Scientist: The target is MOB kinase activator 2: MSIRRSGSYTVQKKSKGKPNGKKPASEEKKLYLEPEYTRVRVTDVEFKQLVTLPQEIDLNEWLASNVTTFFNHINLQYSTISEFCTGETCQTMAACNTQYYWYDERGKKLKCTAPQYIDFVMSSVQKLVTDEDVFPTKYGREFPSSFESLIKKICRYLFHVLAHIYSAHFKEITALELHGHLNTLFIHFLLFVREFSLLDPKETSILDDLSEVLFSEENREAVGATGEAQNHVKER

The starting binder is a nanobody: QVQLVESGGGLVQAGGSLRLSCAASGFSIGFREFAWYRQAPGKEREWVAAIQWGGSRSKYADSVKGRFTISRDNAKNTVYLQMNSLKPEDTAVYYCYVYALGEYWGQGTQVTVSA

In silico complex, binder last:
Amino acid sequence: MSIRRSGSYTVQKKSKGKPNGKKPASEEKKLYLEPEYTRVRVTDVEFKQLVTLPQEIDLNEWLASNVTTFFNHINLQYSTISEFCTGETCQTMAACNTQYYWYDERGKKLKCTAPQYIDFVMSSVQKLVTDEDVFPTKYGREFPSSFESLIKKICRYLFHVLAHIYSAHFKEITALELHGHLNTLFIHFLLFVREFSLLDPKETSILDDLSEVLFSEENREAVGATGEAQNHVKER
Amino acid sequence: QVQLVESGGGLVQAGGSLRLSCAASGFSIGFREFAWYRQAPGKEREWVAAIQWGGSRSKYADSVKGRFTISRDNAKNTVYLQMNSLKPEDTAVYYCYVYALGEYWGQGTQVTVSA
């Protein structure tokens, strides 16, 4: 009987005896924490303006618009490295030492490879965001009464995808020089879910080490800036 | 080193007002959610108010709605709790709370409301 903790069951795979087997991810230095990568992001992004609910905008309209955009951008980021995310390299959906499970319409837990899990997420979210009864686009149409609960569920799955990309595919991201955009997308997403309480802080804790470093860089810029905002990606 | 220091507590007559401050050091509050909690003698610590990093949503316990206002000043790295129309039931030690690589609490500031 294995000992488990964290948001989903974690299956700790013990590599033993031979070979120069890879270290478990929790023992290796996390590539996405290296300074040459954490210092790279899109600069001149006013996150408070992007995230804060505008006075004239309905909350559900704001949530719908932003979450749809996050879905599209996260789906695009994953697509850049999806050929490296296979049932053989990613036999479970996991990030660091946390394993995630898909639950079907009846609540039955399914074990999935990462590409299967992510396909379920992307297909389900795509169906929802294009459904006029759930994400209405016409003036005067009402959102479902459970819309905010649905948004929280979508954000949870989108975080799982981001976490998997960082944990399992960051090397491929850097090879494509997309890590600055990924970092900016991650900061933006995390600040959004925090502002509207869409995810419990414990649900995102597996990337707290990353978010604290990225926030430290953003805070230094915000506090120390005196008109140096530039619309460029730069390494710092 | 994350540190929270509360101040502004004291003795006040019922109906009066106090403004509590929570000065943060060792990190910037700009992207953090903050909360105030309080603990009366012999009682469990209870949540009072919370403010999100962007300020779009503030939340209050029912017992303080309409009387207390939480706010933040990112330039001063400080969170505030304006307490109006104070009642003897508000007597407690007030604690500032933040989650940032773990949970952090201030040492507390005493508020005493006399009848």
């Amino acid at each position: 009987m294995s000992i488990r903790r964290s948001g989903s069951y974690t299956v700790q795979k013990k590599s033993k005896g031979k070979p120069n087997g890879k270290k478990p991810a929790s023992e290796e230095k996390k590539l996405y924490l290296e300074p040459e990568y954490t210092r790279v992001r899109v600069t001149d992004v006013e996150f408070k303006q992007l995230v804060t609910l505008p006075q004239e905008i309905d909350l559900n309209e704001w949530l719908a618009s932003n979450v749809t955009t996050f879905f599209n951008h996260i789906n695009l980021q994953y697509s850049t490295i999806s050929e490296f995310c296979t049932g053989e390299t990613c036999q479970t959906m996991a990030a660091c030492n946390t394993q995630y499970y898909w639950y079907d319409e009846r609540g039955k837990k399914l074990k999935c490879t990462a590409p299967q899990y992510i396909d379920f997420v992307m297909s389900s979210v795509q169906k929802l965001v294009t459904d006029e009864d759930v994400f209405p686009t016409k003036y005067g149409r009402e959102f479902p009464s459970s819309f905010e609960s649905l948004i929280k569920k979508i954000c949870r799955y989108l975080f799982h995808v981001l976490a998997h990309i960082y944990s399992a595919h960051f090397k491929e991201i850097t090879a494509l020089e997309l890590h600055g955009h990924l970092n900016t997308l991650f900061i933006h997403f995390l600040l959004f879910v925090r502002e509207f309480s869409l995810l419990d802080p414990k649900e995102t804790s597996i990337l707290d080490d990353l978010s604290e470093v990225l926030f430290s860089e953003e805070n230094r810029e915000a506090v120390g800036a005196t008109g140096e905002a530039q619309n460029h990606v730069k390494e710092r | 080193q994350v540190q929270l220091v509360e101040s502004g507590g004291g003795l006040v007559q019922a109906g009066g007002s106090l403004r509590l401050s929570c000065a943060a050091s060792g990190f910037s509050i700009g992207f953090r959610e903050f909360a105030w909690y309080r603990q009366a003698p012999g009682k469990e610590r209870e949540w009072v108010a919370a403010i999100q990093w962007g300020g779009s949503r503030s939340k209050y316990a029912d017992s303080v709605k309409g009387r207390f206002t939480i706010s933040r000043d990112n330039a001063k790295n400080t969170v505030y709790l304006q307490m109006n129309s104070l009642k003897p039931e508000d007597t407690a030690v007030y604690y500032c709370y933040v989650y940032a690589l773990g949970e952090y609490w201030g040492q507390g500031t005493q508020v005493t409301v006399s009848a």

Where do they meet?

Colleague: On a largely helical surface. Numbering each chain sequentially, the binder's CDR1 lies by target Arg194, Glu212 and Phe215, CDR2 around target Leu191 and Glu195, and CDR3 by target Pro201 and Asp208. All structures and binding effects here are computed predictions, not measurements.

Scientist: What do the substitutions Gly55Asp in CDR2 and Ala100Gly in CDR3 do?

Colleague: The variant is far inferior to the start by the score, and is dropped. Originally, Gly55 grazes target Glu195 and Ala100 grazes target Glu212; afterward, no reliable pose emerges. Aspartate may repel Glu195, or glycine may loosen CDR3.

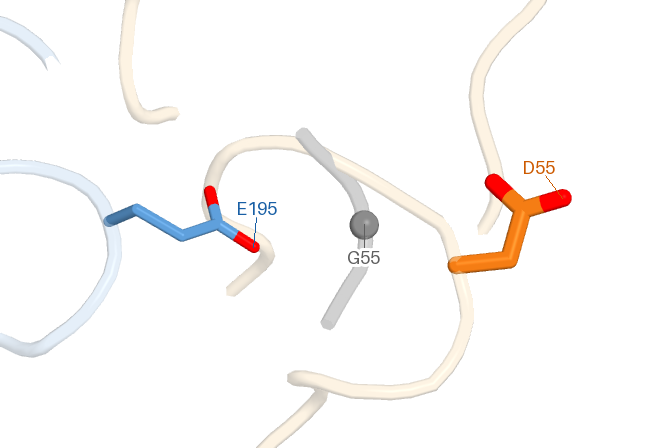
Gly55Asp beside target Glu195, with old side chains gray, new ones orange and target residues blue. In every panel, a dashed line is a polar contact in that particular model; only those that persist from model to model count as bonds in the text.

Scientist: And Gly30Ile in CDR1 with Ser56Tyr in CDR2?

Colleague: Superior by the score, this becomes the best design so far. Ile30 brushes target Asn219, where glycine has no lasting contact. Tyr56 trades serine's hydrogen bond to target Glu195 for one from its backbone, and rests against target Leu53, Glu195 and Phe196. The pose shifts, and binder Arg57 leaves Phe196. Added packing may help, but neither substitution can be credited alone.

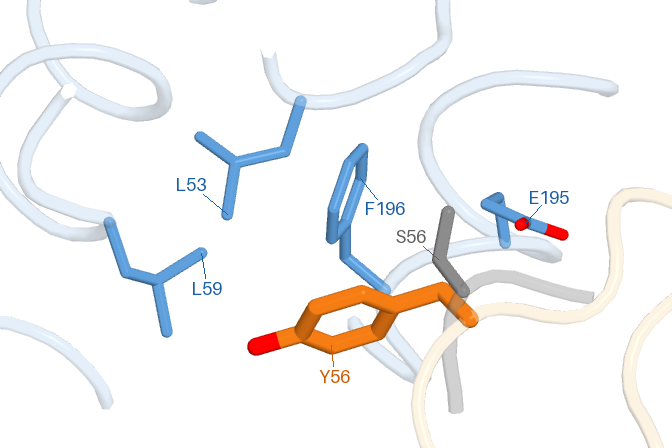
Ser56Tyr with target Leu53, Leu59, Glu195 and Phe196.

Scientist: What about Gln52Gly and Arg57Ser, both in CDR2?

Colleague: The pair is superior by the score and carries forward. Gln52 lies against target Glu195 and hydrogen-bonds to target Ser197, whereas glycine only skims the surface. Unlike the disengaged arginine, Ser57 contacts target Glu195 and Phe196, bonding to Glu195 through its backbone.

Binder Glu33 now bonds to Ser197, and binder Trp53 adds backbone bonds to target Arg194 and Glu195, although some contacts go, including binder Gly55's bond to Glu195. Smaller side chains may let the loop settle closer.

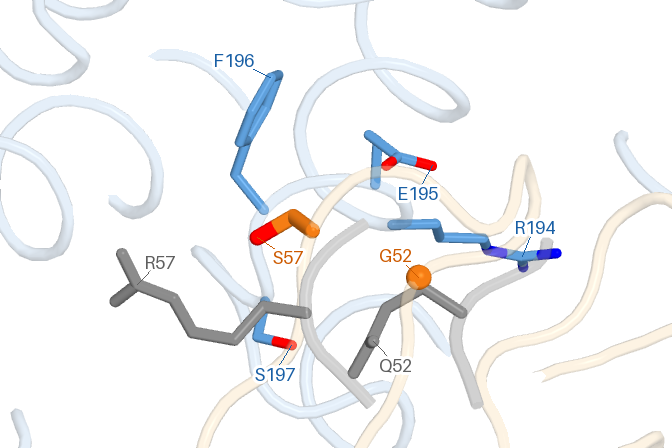
Gln52Gly and Arg57Ser with target Arg194, Glu195, Phe196 and Ser197.

Scientist: How does Tyr99Ser in CDR3 fare?

Colleague: By the score it is far inferior, so tyrosine stays. Tyr99 lies against target Pro201, Lys202 and Ser205, and the serine variant cannot be placed with confidence. Serine is probably too small to cover that patch.

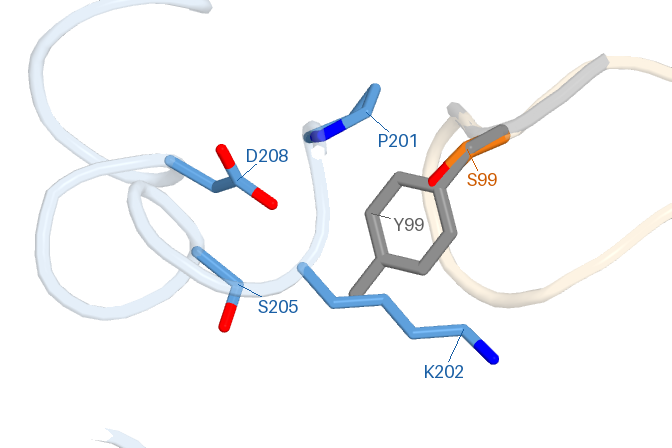
Tyr99Ser with target Pro201, Lys202, Ser205 and Asp208.

Scientist: Suppose Ile30Val, Tyr56Val and Tyr97Gln come together, one in each CDR?

Colleague: That variant is far inferior by the score and is discarded. Beforehand, Ile30 and Tyr97 only graze target Asn219 and Lys202, respectively, while Tyr56 contacts target Thr52 and bonds through its backbone to target Glu195. With no dependable pose afterward, the contacts do not reveal the cause.

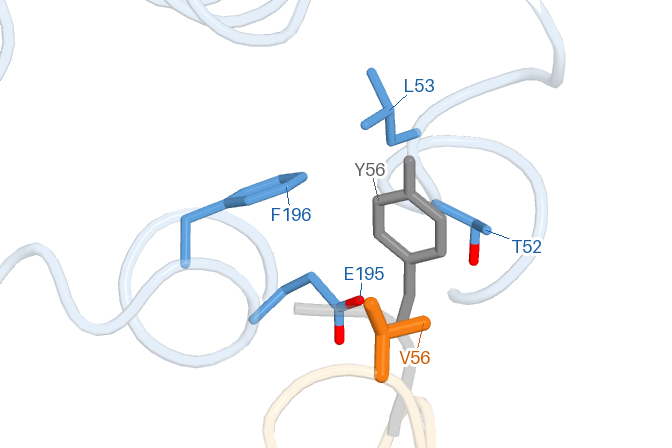
Tyr56Val with target Thr52, Leu53, Glu195 and Phe196.

Scientist: And Tyr99His with Leu101Tyr in CDR3?

Colleague: Far inferior by the score, so neither is kept. Tyr99 covers the target's Pro201 patch and Leu101 sits against target Asp208 and Glu212; their replacements yield no convincing complex. Histidine may cover too little, or tyrosine may crowd leucine's space.

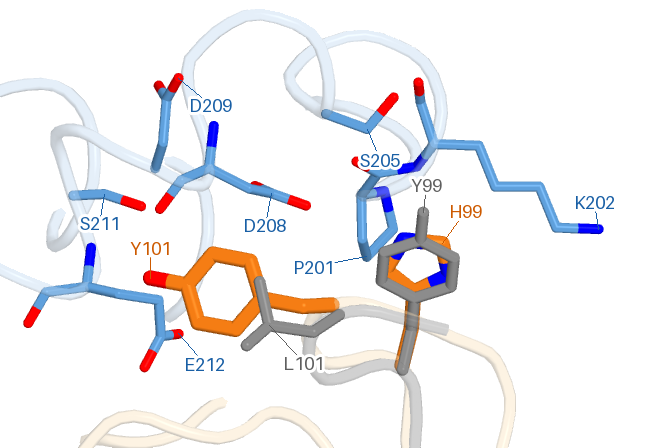
Tyr99His and Leu101Tyr with target Pro201, Lys202, Ser205, Asp208 and Glu212.

Scientist: What does Tyr56Ser do in CDR2?

Colleague: This reversion is superior by the score and gives the best design so far. Serine keeps the contact with target Thr52 and the backbone bond to target Glu195, while adding hydrogen bonds to Glu195 and the backbone of target Leu53. Binder Gly55 also regains its bond to Glu195. A small hydroxyl side chain seems to suit this polar niche. Tyrosine's earlier gain comes alongside Ile30 and before the changes at 52 and 57, so it does not establish a preference for the ring.

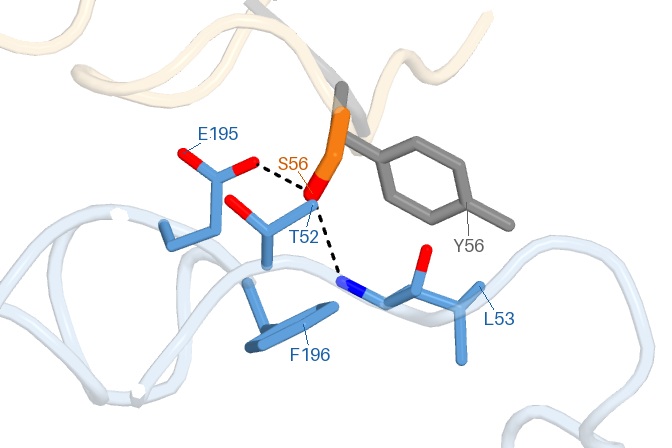
Tyr56Ser with target Thr52, Leu53, Glu195 and Phe196.

Scientist: What about Glu103Asp in CDR3?

Colleague: It is far inferior by the score, and glutamate remains. Glu103 leans on target Lys202 and forms a salt bridge with it, while the variant has no trustworthy pose. Aspartate has the same charge but is one carbon shorter, so reach probably matters.

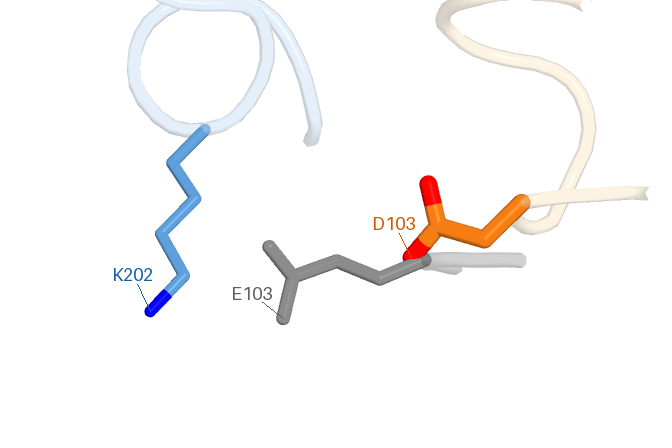
Glu103Asp with target Lys202.

Scientist: And Ser28Ala in CDR1 with Trp53Lys in CDR2?

Colleague: The combination is far inferior by the score and is set aside. Ser28 merely brushes target Asn219, but Trp53 nestles among target Phe47, Lys48, Val51, Leu191, Arg194 and Glu195, hydrogen-bonding to Leu191's backbone. The variant's placement is uncertain. Putting a flexible, charged chain in that partly hydrophobic pocket is the likelier problem, though it is not isolated here.

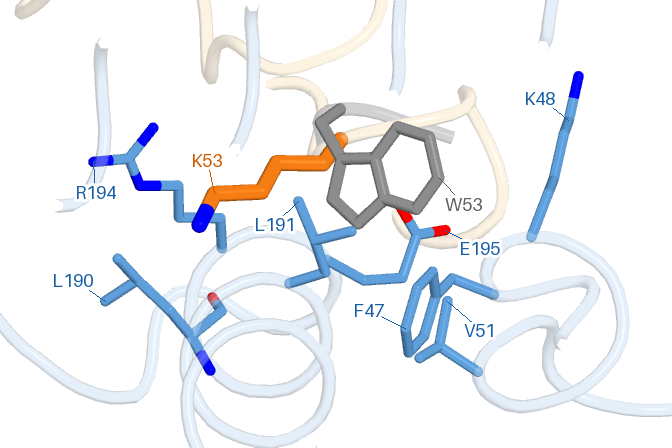
Trp53Lys with target Phe47, Lys48, Val51, Leu191, Arg194 and Glu195.

Scientist: How about Ile30Ser in CDR1 with Tyr99Arg in CDR3?

Colleague: By the score, it is far inferior to the best design so far, which stands. There, Ile30 grazes target Asn219, while Tyr99 rests on target Pro201 and Lys202 and hydrogen-bonds to target Asp208. The variant finds no reliable pose. Arginine could in principle pair with Asp208, but may replace the ring poorly beside positive Lys202. Ser30 may contribute too.

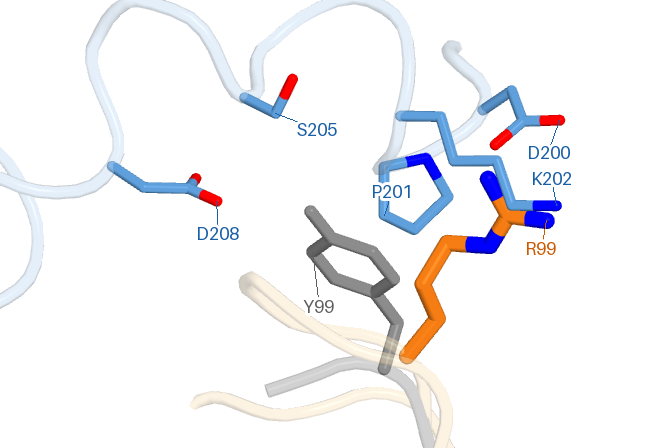
Tyr99Arg with target Asp200, Pro201, Lys202, Ser205 and Asp208.

Scientist: What happens with Trp53Val alone?

Colleague: It is inferior by the score, so tryptophan stays. Valine retains contact with target Leu191, Arg194 and Glu195, and its backbone still bonds to the latter two. It loses target Phe47, Lys48 and Val51 and the hydrogen bond to Leu191, and binder Phe31 and Glu33 also lose some packing. The indole's breadth and its NH both appear useful.

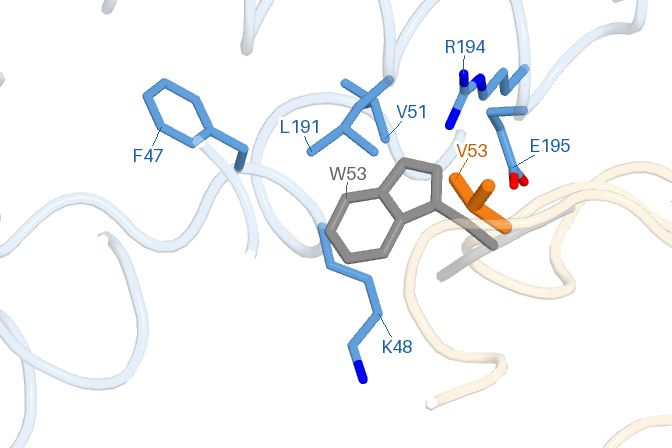
Trp53Val with target Phe47, Lys48, Val51, Leu191, Arg194 and Glu195.

Scientist: And Arg32Tyr in CDR1?

Colleague: This variant is far inferior by the score and is not kept. Arg32 forms a salt bridge with target Glu212, despite sitting near positive target Arg194. With tyrosine, no pose is dependable, suggesting that the bridge outweighs the repulsion.

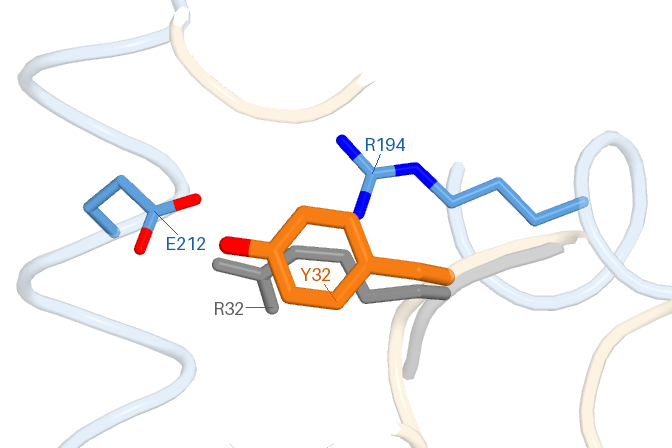
Arg32Tyr with target Arg194 and Glu212.

Scientist: What do Gly52Leu and Ser57Tyr do in CDR2?

Colleague: Together they are far inferior by the score, so both are dropped. Gly52 skims target Arg194 and Glu195, and Ser57 fits against target Glu195 and Phe196. The variant cannot be placed reliably; bulk at either position may push the loop's backbone away from its hydrogen-bond partners.

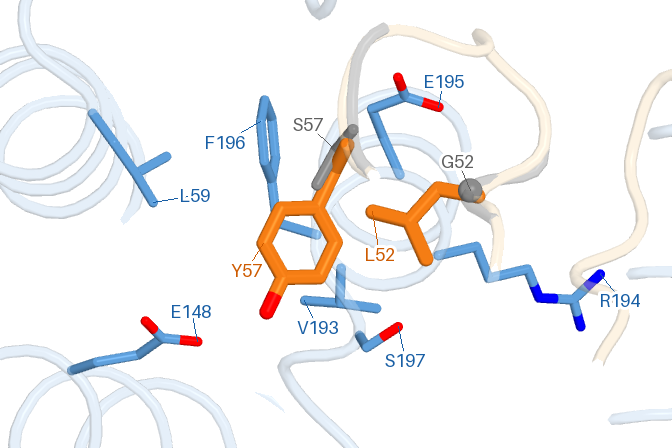
Gly52Leu and Ser57Tyr with target Arg194, Glu195, Phe196 and Ser197.

Scientist: What about Ser28Asn in CDR1, with Gly54Ala and Ser58Thr in CDR2?

Colleague: The variant is superior by the score, and all three carry forward. Where Ser28 only brushes target Asn219, Asn28 hydrogen-bonds to the side chain and backbone of target Glu212 and rests on target Phe215. Position 54 keeps its backbone bond to target Glu195, and 58 still makes no lasting contact.

Binder Phe27 now meets Glu212, binder Arg32 leans on target Arg194, and binder Ser57 bonds to Glu195's backbone. Asparagine's longer reach and amide group are a plausible explanation, but its companions could also shape CDR2.

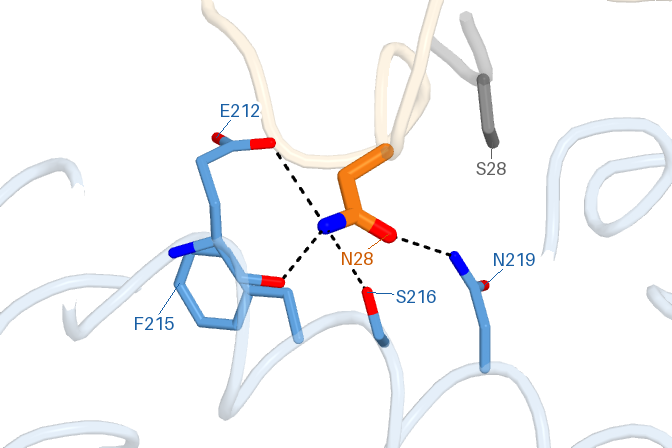
Ser28Asn with target Glu212, Phe215, Ser216 and Asn219.

Scientist: And Arg32Tyr with Phe34Met in CDR1?

Colleague: Inferior by the score, this pair is not retained. Tyr32 still touches target Arg194, but a hydrogen bond replaces the salt bridge to target Glu212. Neither residue at 34 steadily contacts the target. The pose shifts, and binder Phe27, Asn28 and Glu33 lose packing. The missing positive charge may again be responsible, although Met34 could affect the fold.

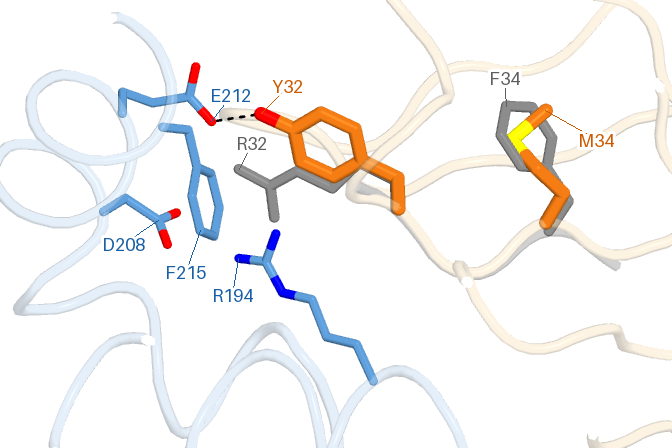
Arg32Tyr and Phe34Met with target Arg194, Asp208, Glu212 and Phe215.

Scientist: Which design is best overall?

Colleague: The one carrying Ser28Asn, Gly30Ile, Gln52Gly, Gly54Ala, Arg57Ser and Ser58Thr. It is far superior to the start by the score, with a confidently predicted interface. Its sequence is: QVQLVESGGGLVQAGGSLRLSCAASGFNIIFREFAWYRQAPGKEREWVAAIGWAGSSTKYADSVKGRFTISRDNAKNTVYLQMNSLKPEDTAVYYCYVYALGEYWGQGTQVTVSA

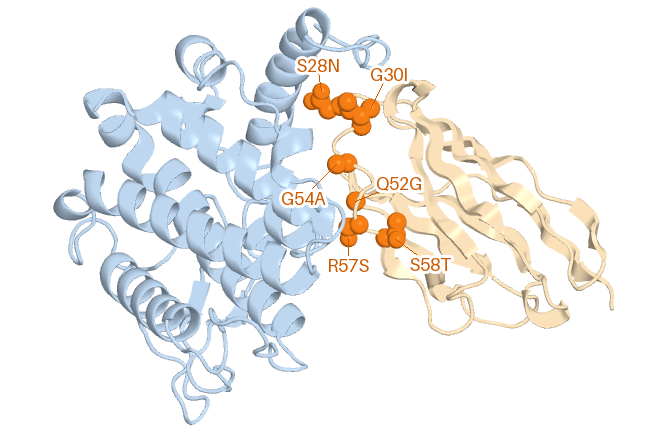
The final complex, with the target pale blue, the binder pale orange and side chains that differ from the start as orange spheres.

Scientist: So what does this target want from a binder?

Colleague: In CDR2, the predictions favor tryptophan at 53, filling the pocket by target Val51 and Leu191. Around it they favor small residues, with Ser56, Ser57 and the loop's backbone hydrogen-bonding to target Glu195.

In CDR1, the favored design meets target Glu212 with positive Arg32 and the amide of Asn28, while Phe31 covers target Leu191 and Phe215. In CDR3, it keeps aromatic Tyr99 on target Pro201, aliphatic Leu101 by target Asp208, and Glu103 reaching target Lys202.

The predictions argue against shrinking binder positions 53, 99 or 103, or replacing Arg32 with tyrosine. Less certainly, because these substitutions come in combination, they disfavor bulk at 52 and 57 and an acidic side chain at 55.